Interviewer: The binder covers a largely hydrophobic stretch of strands, loops and helices on an isochorismatase from Xanthomonadaceae.

The target is: MASTAGIRNGDHQRTALLVVDMINPLDFEGGEALMPHAEAAARAIAALARRARGRGEPVVYVNDNFMRWQADFREIVATVRDGTRGSGLAGELAPVEGDYFVLKPKHSGFLATPLEILLEKLDVGRLVVTGVATDGCILATATDAHMREYAVQVPPDCVAAQSEARSRRAVELMRDSMGIDVRPSREAFAEG

The starting design, a 63-residue minibinder, is: SNRKVTREELEELYEKLVEVNEKIQEAAKKGDKEKVFKLLKESSKRFREFYKAFRKFEEQLKQ

A model of the two together, with the target as the first chain:
């Protein structure tokens, strides 16, 4: 059994699934390279979310501040009409009743957000961090979670970057420098 | 239904989501964790409404 360092004082019994920046309607710089990897991750995250919900564990969507969406509507319309993959929203990741939603203004899901208040209220001491990008928002969020002494898992099949190599390097960094659990999603929310 | 989602309707749903987030930030500044949690549940409901509308809007554009 893998040891999970950083369990918050041992009083917290629940594991939350964080779905980071997967609700993304924009074709941003680098988005074309990211999209096929994000789509593969979305399928794995969807399966993981269903398992988490079936076990009564919370699912929390953590996503960029949507104010930029209004400014970019012309770009969104152009992207969708061209048939590009810029619409980005995976239908399999539709939030359901009981899921939580947190807006974030920066890379980390914790910085300037109510995420920690929510997690405390839900009695969460363990996090499974998923989404995009592995070497951006995932890295920042996992680092912040680790510093706050959550037990953290980042399943490599549930994260994506612009390339497999970029994603792999970020996962290895999290494992090697912080001891973050990088077992795949089948090892998350597993039955005892 | 078959009724199309307009850009204005989508923007209204987005503004309602922003509004509740502003209330969350205000409650958090006061340290009112119970109110933050209550508002987060409302925010999650508004997010689902926005998400559903946005997905329908996208489908309409692929028409």
């Amino acid at each position: 059994m893998a040891s999970t360092a950083g369990i918050r004082n041992g009083d917290h019994q629940r594991t939350a699934l964080l779905v980071v920046d997967m609700i993304n309607p924009l074709d941003f710089e680098g988005g074309e390279a990211l999209m096929p990897h994000a789509e593969a991750a979305a399928r794995a995250i969807a399966a993981l979310a269903r398992r988490a919900r079936g076990r009564g564990e919370p699912v929390v969507y953590v996503n960029d501040n949507f104010m930029r969406w209004q400014a970019d509507f012309r770009e969104i319309v152009a992207t969708v009409r061209d048939g590009t993959r810029g619409s980005g929203l995976a239908g399999e990741l539709a939030p359901v009743e009981g899921d939580y939603f947190v807006l974030k203004p920066k890379h980390s899901g914790f910085l300037a957000t109510p995420l920690e208040i929510l997690l405390e209220k839900l009695d969460v001491g363990r996090l499974v961090v998923t989404g995009v990008a592995t070497d951006g928002c995932i890295l920042a969020t996992a680092t912040d979670a680790h510093m706050r002494e959550y037990a953290v898992q980042v399943p490599p099949d549930c994260v994506a970057a612009q390339s497999e190599a970029r994603s792999r390097r970020a996962v290895e960094l999290m494992r090697d420098s912080m001891g973050i659990d990088v077992r795949p999603s089948r090892e998350a929310f597993a039955e005892g | 239904s078959n009724r199309k989602v307009t850009r204005e309707e989508l923007e209204e749903l987005y503004e309602k989501l922003v509004e509740v987030n502003e209330k969350i930030q205000e409650a958090a500044k006061k340290g009112d964790k119970e109110k933050v949690f209550k508002l987060l549940k409302e925010s999650s409901k508004r997010f689902r409404e926005f998400y559903k509308a946005f997905r329908k809007f996208e489908e309409q554009l692929k028409q």

How do they meet?

Designer: Two binder helices lie across that surface, from target F73 and V80 at one end, over P95 and F101, to P114 and L118 at the other. Every structure and effect on binding here comes from computation, not experiment. Each mutant is compared with the template, the best binder so far.

Interviewer: What does E58->D do?

Designer: It is predicted to bind more weakly. In the binder's second helix, E58 rests against target S87, whereas aspartate only grazes S87 and V80. The charge is unchanged, so the shorter reach may be the cost.

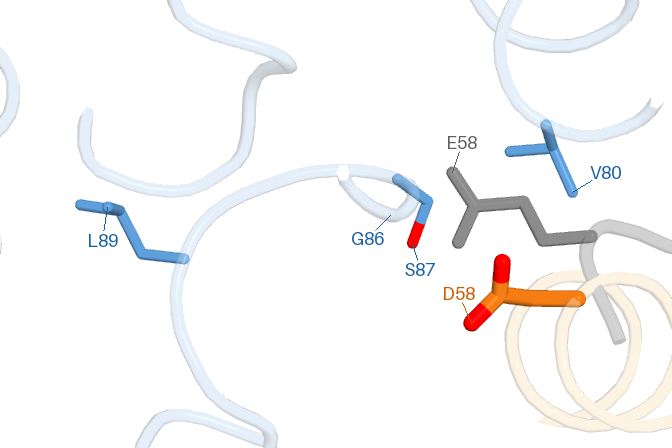
E58->D near target V80 and S87, with the old side chain gray, the new one orange and target residues blue. Only one of the repeated predictions is pictured each time, with dashes for its possible hydrogen bonds; the description keeps to bonds found in a majority of the models.

Interviewer: And Y51->A, in the same helix?

Designer: Predicted affinity hardly moves. The tyrosine lies against target I23, A94 and P95 and hydrogen-bonds to the backbone of A90; alanine keeps only P95. Binder R55 picks up target G91, but the contacts don't really explain why so large a loss is tolerated.

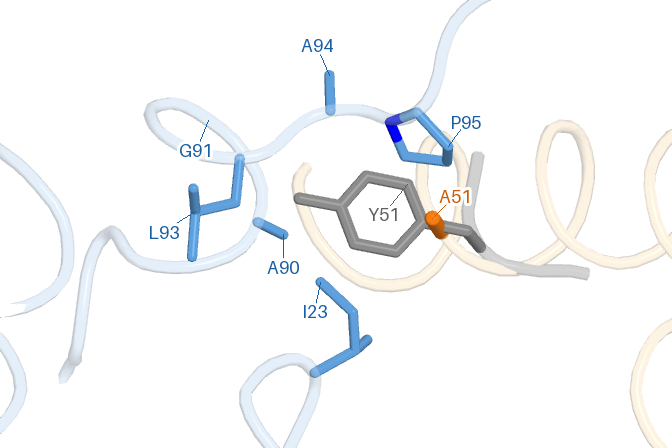
Y51->A with target I23, A90, A94 and P95.

Interviewer: What about K38->E?

Designer: Predicted affinity increases, and this mutant becomes the template. Neither residue at this second-helix position keeps a steady hold on the target. Reversing the charge might improve the electrostatics within the binder or toward the target, but no contact shows it.

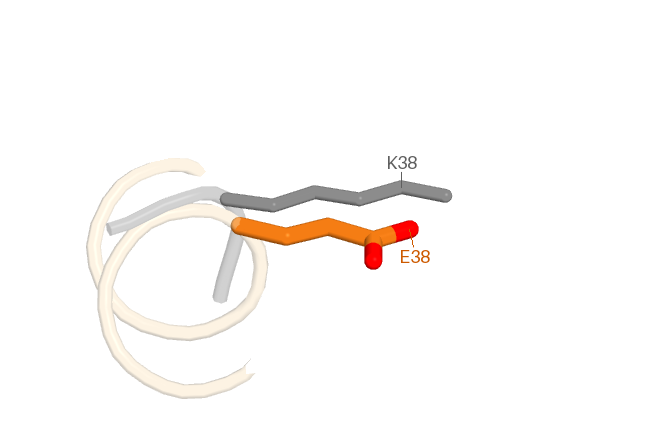
K38->E, with no target residue close enough to draw.

Interviewer: How do V18->K and K62->R fare together?

Designer: The pair is expected to help, and both join the template. Position 18, in the first helix, has no steady target contact before or after. Near the binder's end, arginine settles against target V80, which lysine only brushed. Binder R7 also loses its contact with target R74, perhaps easing a repulsion. Neither mutation can be credited alone.

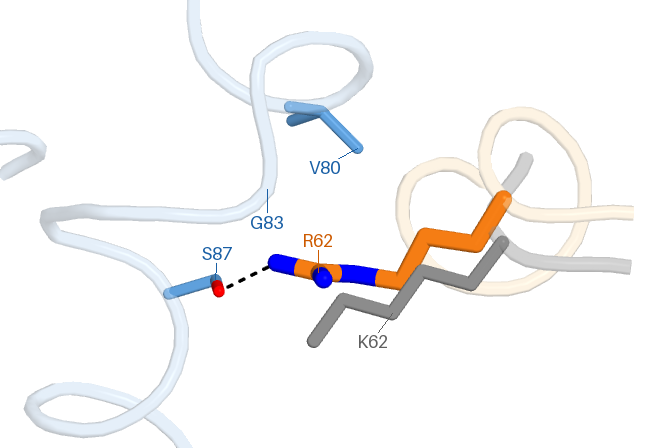
K62->R near target V80, G83 and S87.

Interviewer: What happens with I24->A?

Designer: The mutant is more likely to bind, by the model, so the alanine is carried forward. Isoleucine presses on target P114, which alanine scarcely reaches. Elsewhere on the first helix, some contacts go, but N21 gains a hydrogen bond to the backbone of target L103, K18 meets L103, and Y14 bonds to target N65. Less bulk probably lets the helix seat better.

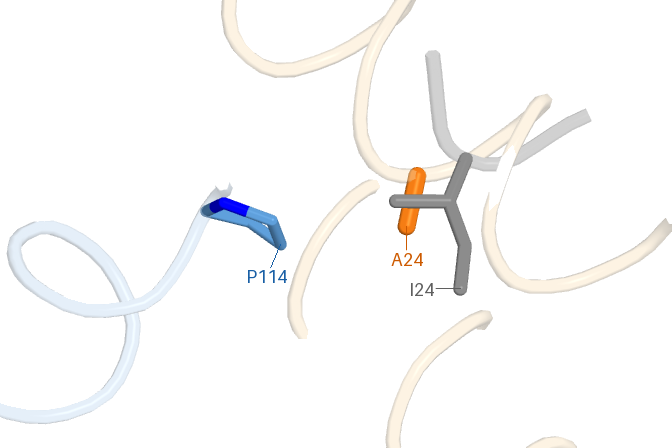
I24->A beside target P114.

Interviewer: And E34->D?

Designer: It is predicted to be harmless, with no gain, so the template stays. Either acid at this second-helix position forms a salt bridge with target K121, which seems to accept both lengths.

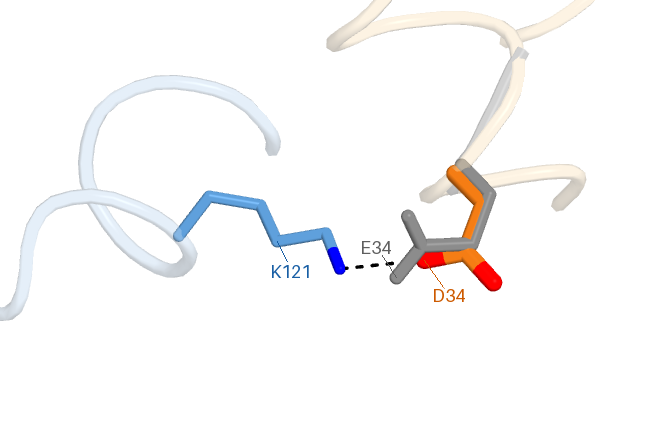
E34->D beside target K121.

Interviewer: Suppose E34->D comes with K35->L?

Designer: Again, predicted affinity is about the same. The bridge to target K121 survives, and position 35 makes no lasting target contact as lysine or leucine, so the added hydrophobic group has no evident partner.

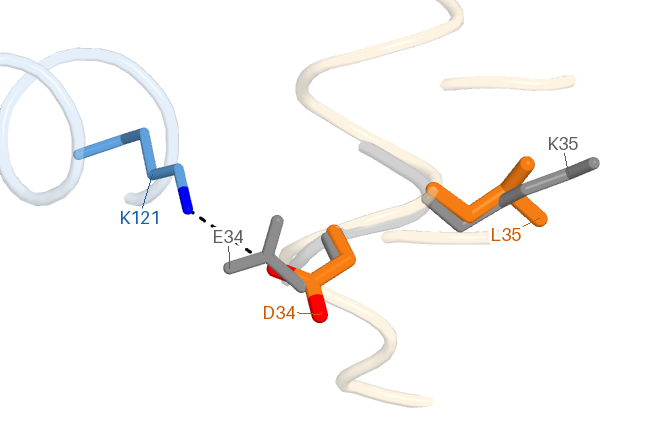
E34->D and K35->L, with target K121.

Interviewer: What of R55->E with F57->M?

Designer: Together they are predicted to be neutral. Arginine and glutamate both merely skim the target loop around A90 and G91, and methionine takes over the phenylalanine's contact with target F73. A flexible hydrophobic side chain apparently serves there in place of a ring.

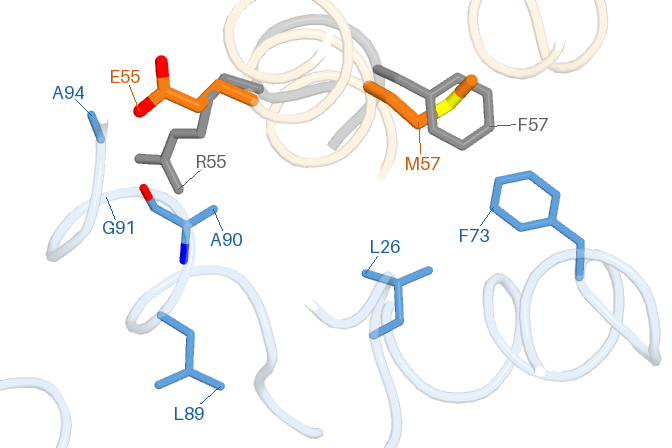
R55->E and F57->M with target F73, L89, A90 and G91.

Interviewer: And F54->M?

Designer: The model finds it about as likely to bind as the template. The phenylalanine lies against target P25 and L89, while methionine finds no steady partner. That patch seems to contribute little.

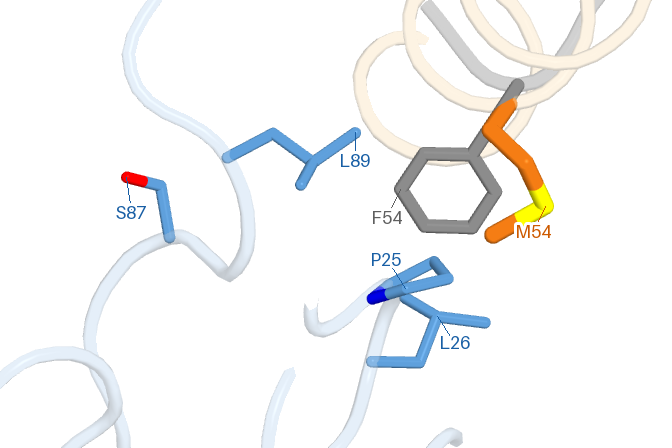
F54->M near target P25 and L89.

Interviewer: Back at position 58, what does E58->K do?

Designer: Predicted affinity is essentially unchanged. The template's glutamate hydrogen-bonds to target S87; lysine gives that up and leans on target V80. Taken with the aspartate mutant, this suggests that length matters more here than charge.

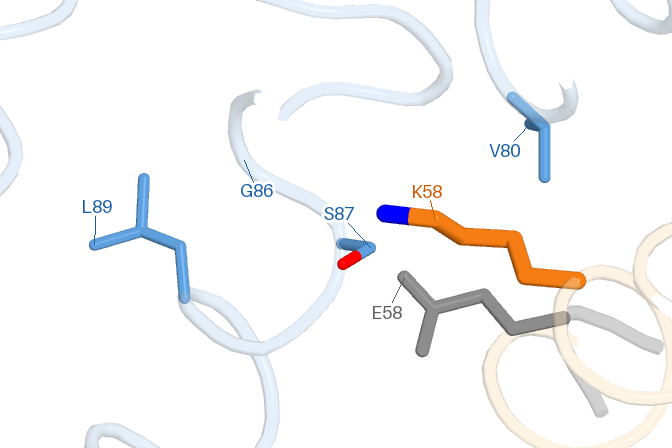
E58->K with target V80 and S87.

Interviewer: How about N21->F with F54->Y?

Designer: That combination is expected to hurt. Binder N21 hydrogen-bonds to the backbone of target L103. Phenylalanine touches target V102, L103 and P114 but cannot make that bond, and binder Q25 loses its own bond to L103 too. The tyrosine at 54 trades target P25 and L89 for W69. The lost backbone bonds are a plausible cause, though this mutant alone cannot separate the mutations.

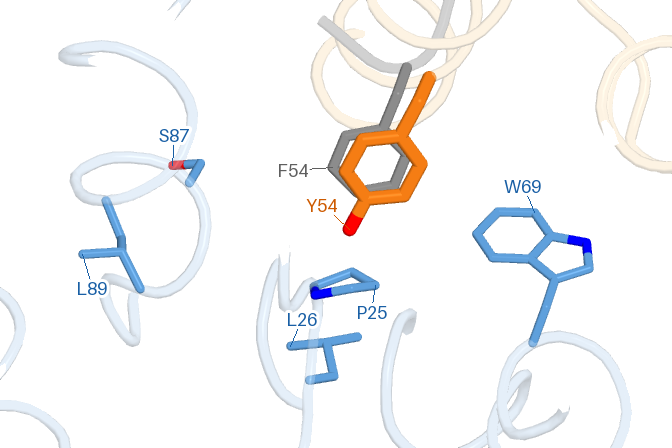
F54->Y near target P25, W69 and L89.

Interviewer: What does F37->P do?

Designer: It is far less likely to bind, by the model, which cannot place it reliably on the target. Binder F37 nestles among target Y100, L118 and K121. Proline removes that ring and, lacking a backbone amide hydrogen, probably distorts the second helix as well.

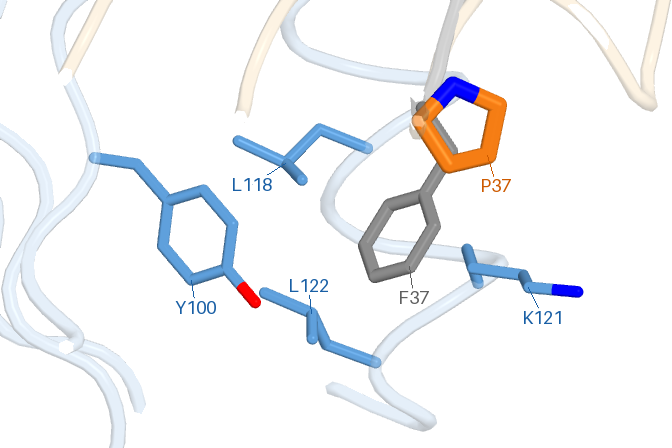
F37->P laid onto the template's pose, with target Y100, L118, K121 and L122.

Interviewer: And V36->S with S43->A?

Designer: Predicted affinity decreases. Valine sits against target P114 and I117, which the small, polar serine hardly reaches. Further along the second helix, alanine lacks the hydroxyl that lets S43 bond to the backbone of target F101. Either loss, or both, could be responsible.

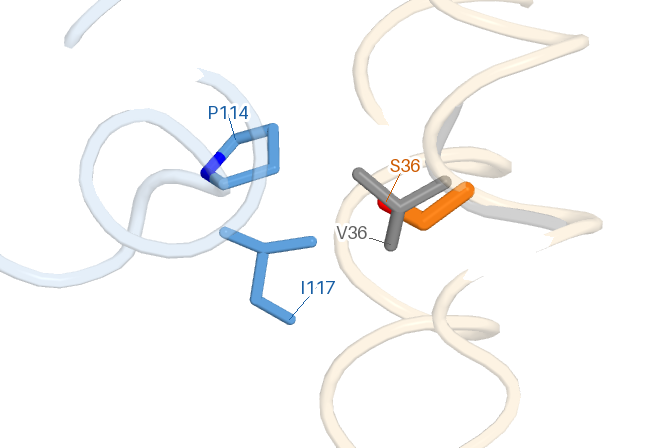
V36->S beside target P114 and I117.

Interviewer: What does F54->Y do by itself?

Designer: Alone it is predicted to be harmless, though no better than the template. Tyrosine keeps target L89, leaves P25 and reaches W69 and F73. That points to N21->F as the likely liability in the earlier pair.

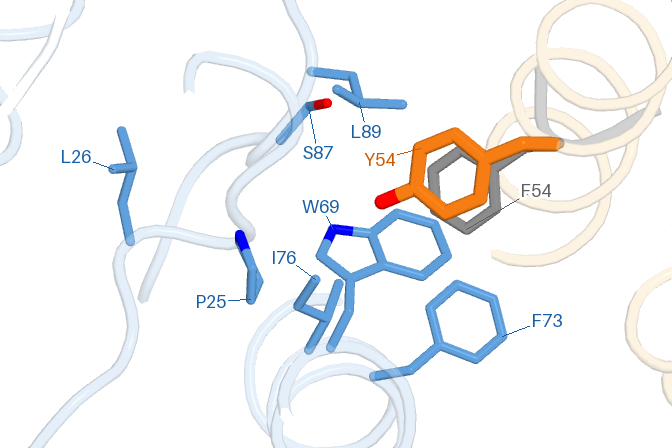
F54->Y with target P25, W69, F73 and L89.

Interviewer: What about Y14->F with Q25->L?

Designer: This mutant is predicted to bind more weakly. Both first-helix mutations remove a hydrogen bond, from Y14 to target N65 and from Q25 to the backbone of target L103. Phenylalanine still touches target N65 and F66, and leucine finds target A112 and T113, but nonpolar contact apparently doesn't compensate. Their separate shares are unknown.

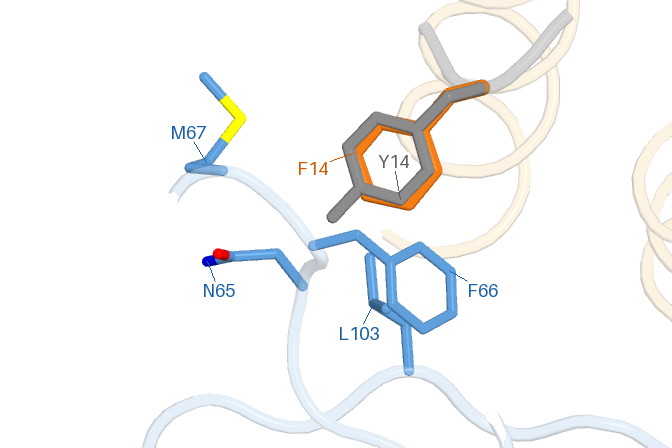
Y14->F with target N65, F66 and M67.

Interviewer: And R7->Y with F47->Y?

Designer: The pair is predicted to be very harmful, leaving no trustworthy model of the complex. In the template, binder R7 lies along target W69 and F73, and binder F47 sits among target I23, Y61, P95 and F101. A hydroxyl may be hard to bury in that mostly nonpolar pocket, but the change at 7 could also be responsible.

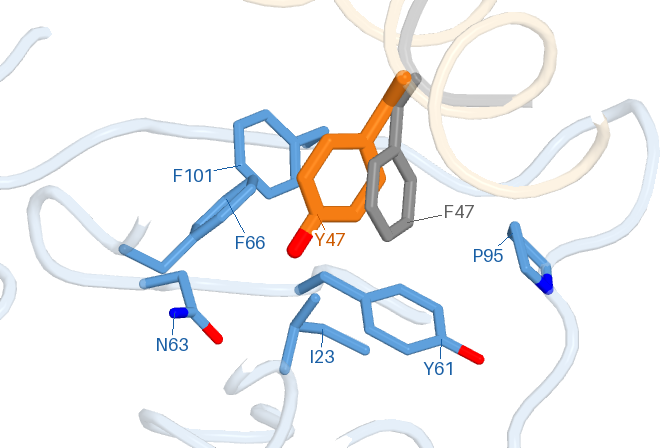
F47->Y laid onto the template's pose, with target I23, Y61, P95 and F101.

Interviewer: What happens with A24->R?

Designer: It is expected to hurt. Arginine restores fuller contact with target P114, but binder Y14 loses its bond to target N65, and binder L17 and K18 lose target F101 and L103. As with isoleucine, bulk here seems to shift the first helix from its better position.

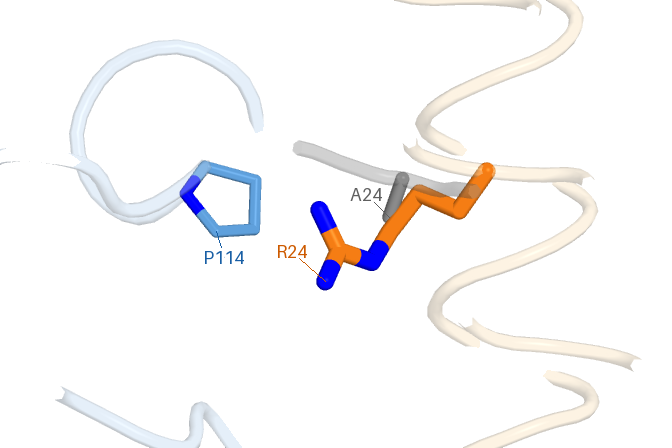
A24->R beside target P114.

Interviewer: And F37->R with F50->W?

Designer: Predicted affinity drops sharply, and the model settles on no dependable arrangement. Arginine would put a positive charge beside target L118 and K121, where the ring of F37 fits. Tryptophan might crowd target F66 and M67, which binder F50 covers. Either could be the cause, although both mutants lacking F37 fare very poorly.

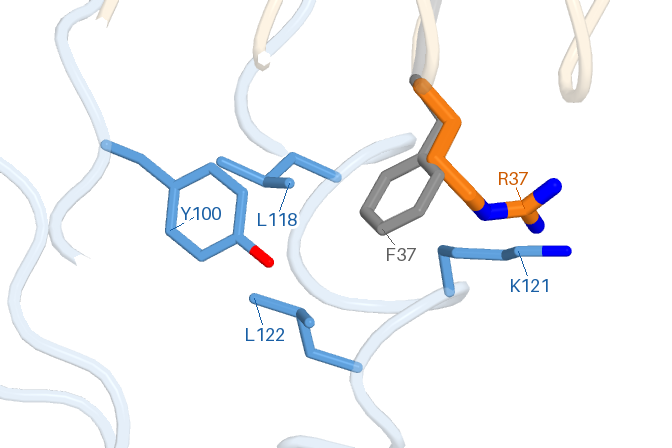
F37->R laid onto the template's pose, with target Y100, L118, K121 and L122.

Interviewer: Which design comes out best overall?

Designer: The template carrying V18->K, I24->A, K38->E and K62->R. It is predicted to bind far more tightly than the start, and its interface is modelled with confidence.

Its sequence is: SNRKVTREELEELYEKLKEVNEKAQEAAKKGDKEKVFELLKESSKRFREFYKAFRKFEEQLRQ

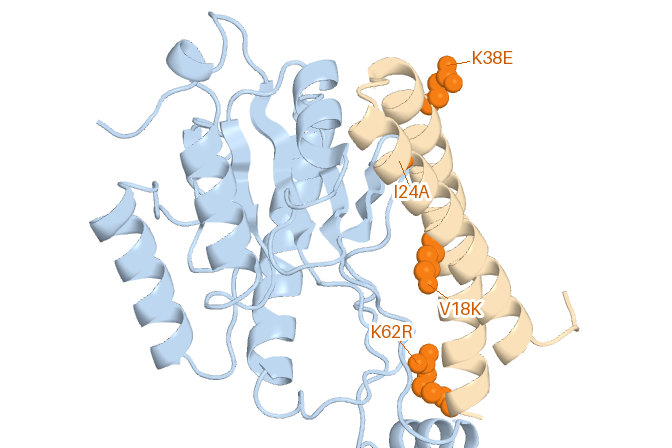
The final complex, with the target pale blue, the binder pale orange and side chains that differ from the start as orange spheres.

Interviewer: So what does this target want from a binder?

Designer: The predictions favor a hydrophobic face on the second helix: F37 against target Y100 and L118, F47 in the pocket by target P95 and F101, F50 over target F66 and M67, and V36 and L40 by target P114. They also favor polar side chains that can hydrogen-bond, with binder Y14 reaching target N65, and binder N21, Q25 and S43 reaching the backbone of the target's F101 to L103 strand. Much of that evidence comes from paired mutations, and L40 is never varied.

Binder position 24 does best small, and 58 with a long side chain. Either acid at 34 pairs with target K121. Glutamate at 38 and the combination of K18 and R62 are predicted to help, while positions 51 and 54 tolerate the changes tried. The predictions argue against bulk at 24, proline at 37, charge or extra polarity in the hydrophobic core, and trading hydrogen-bonding side chains for nonpolar ones along the target's strand.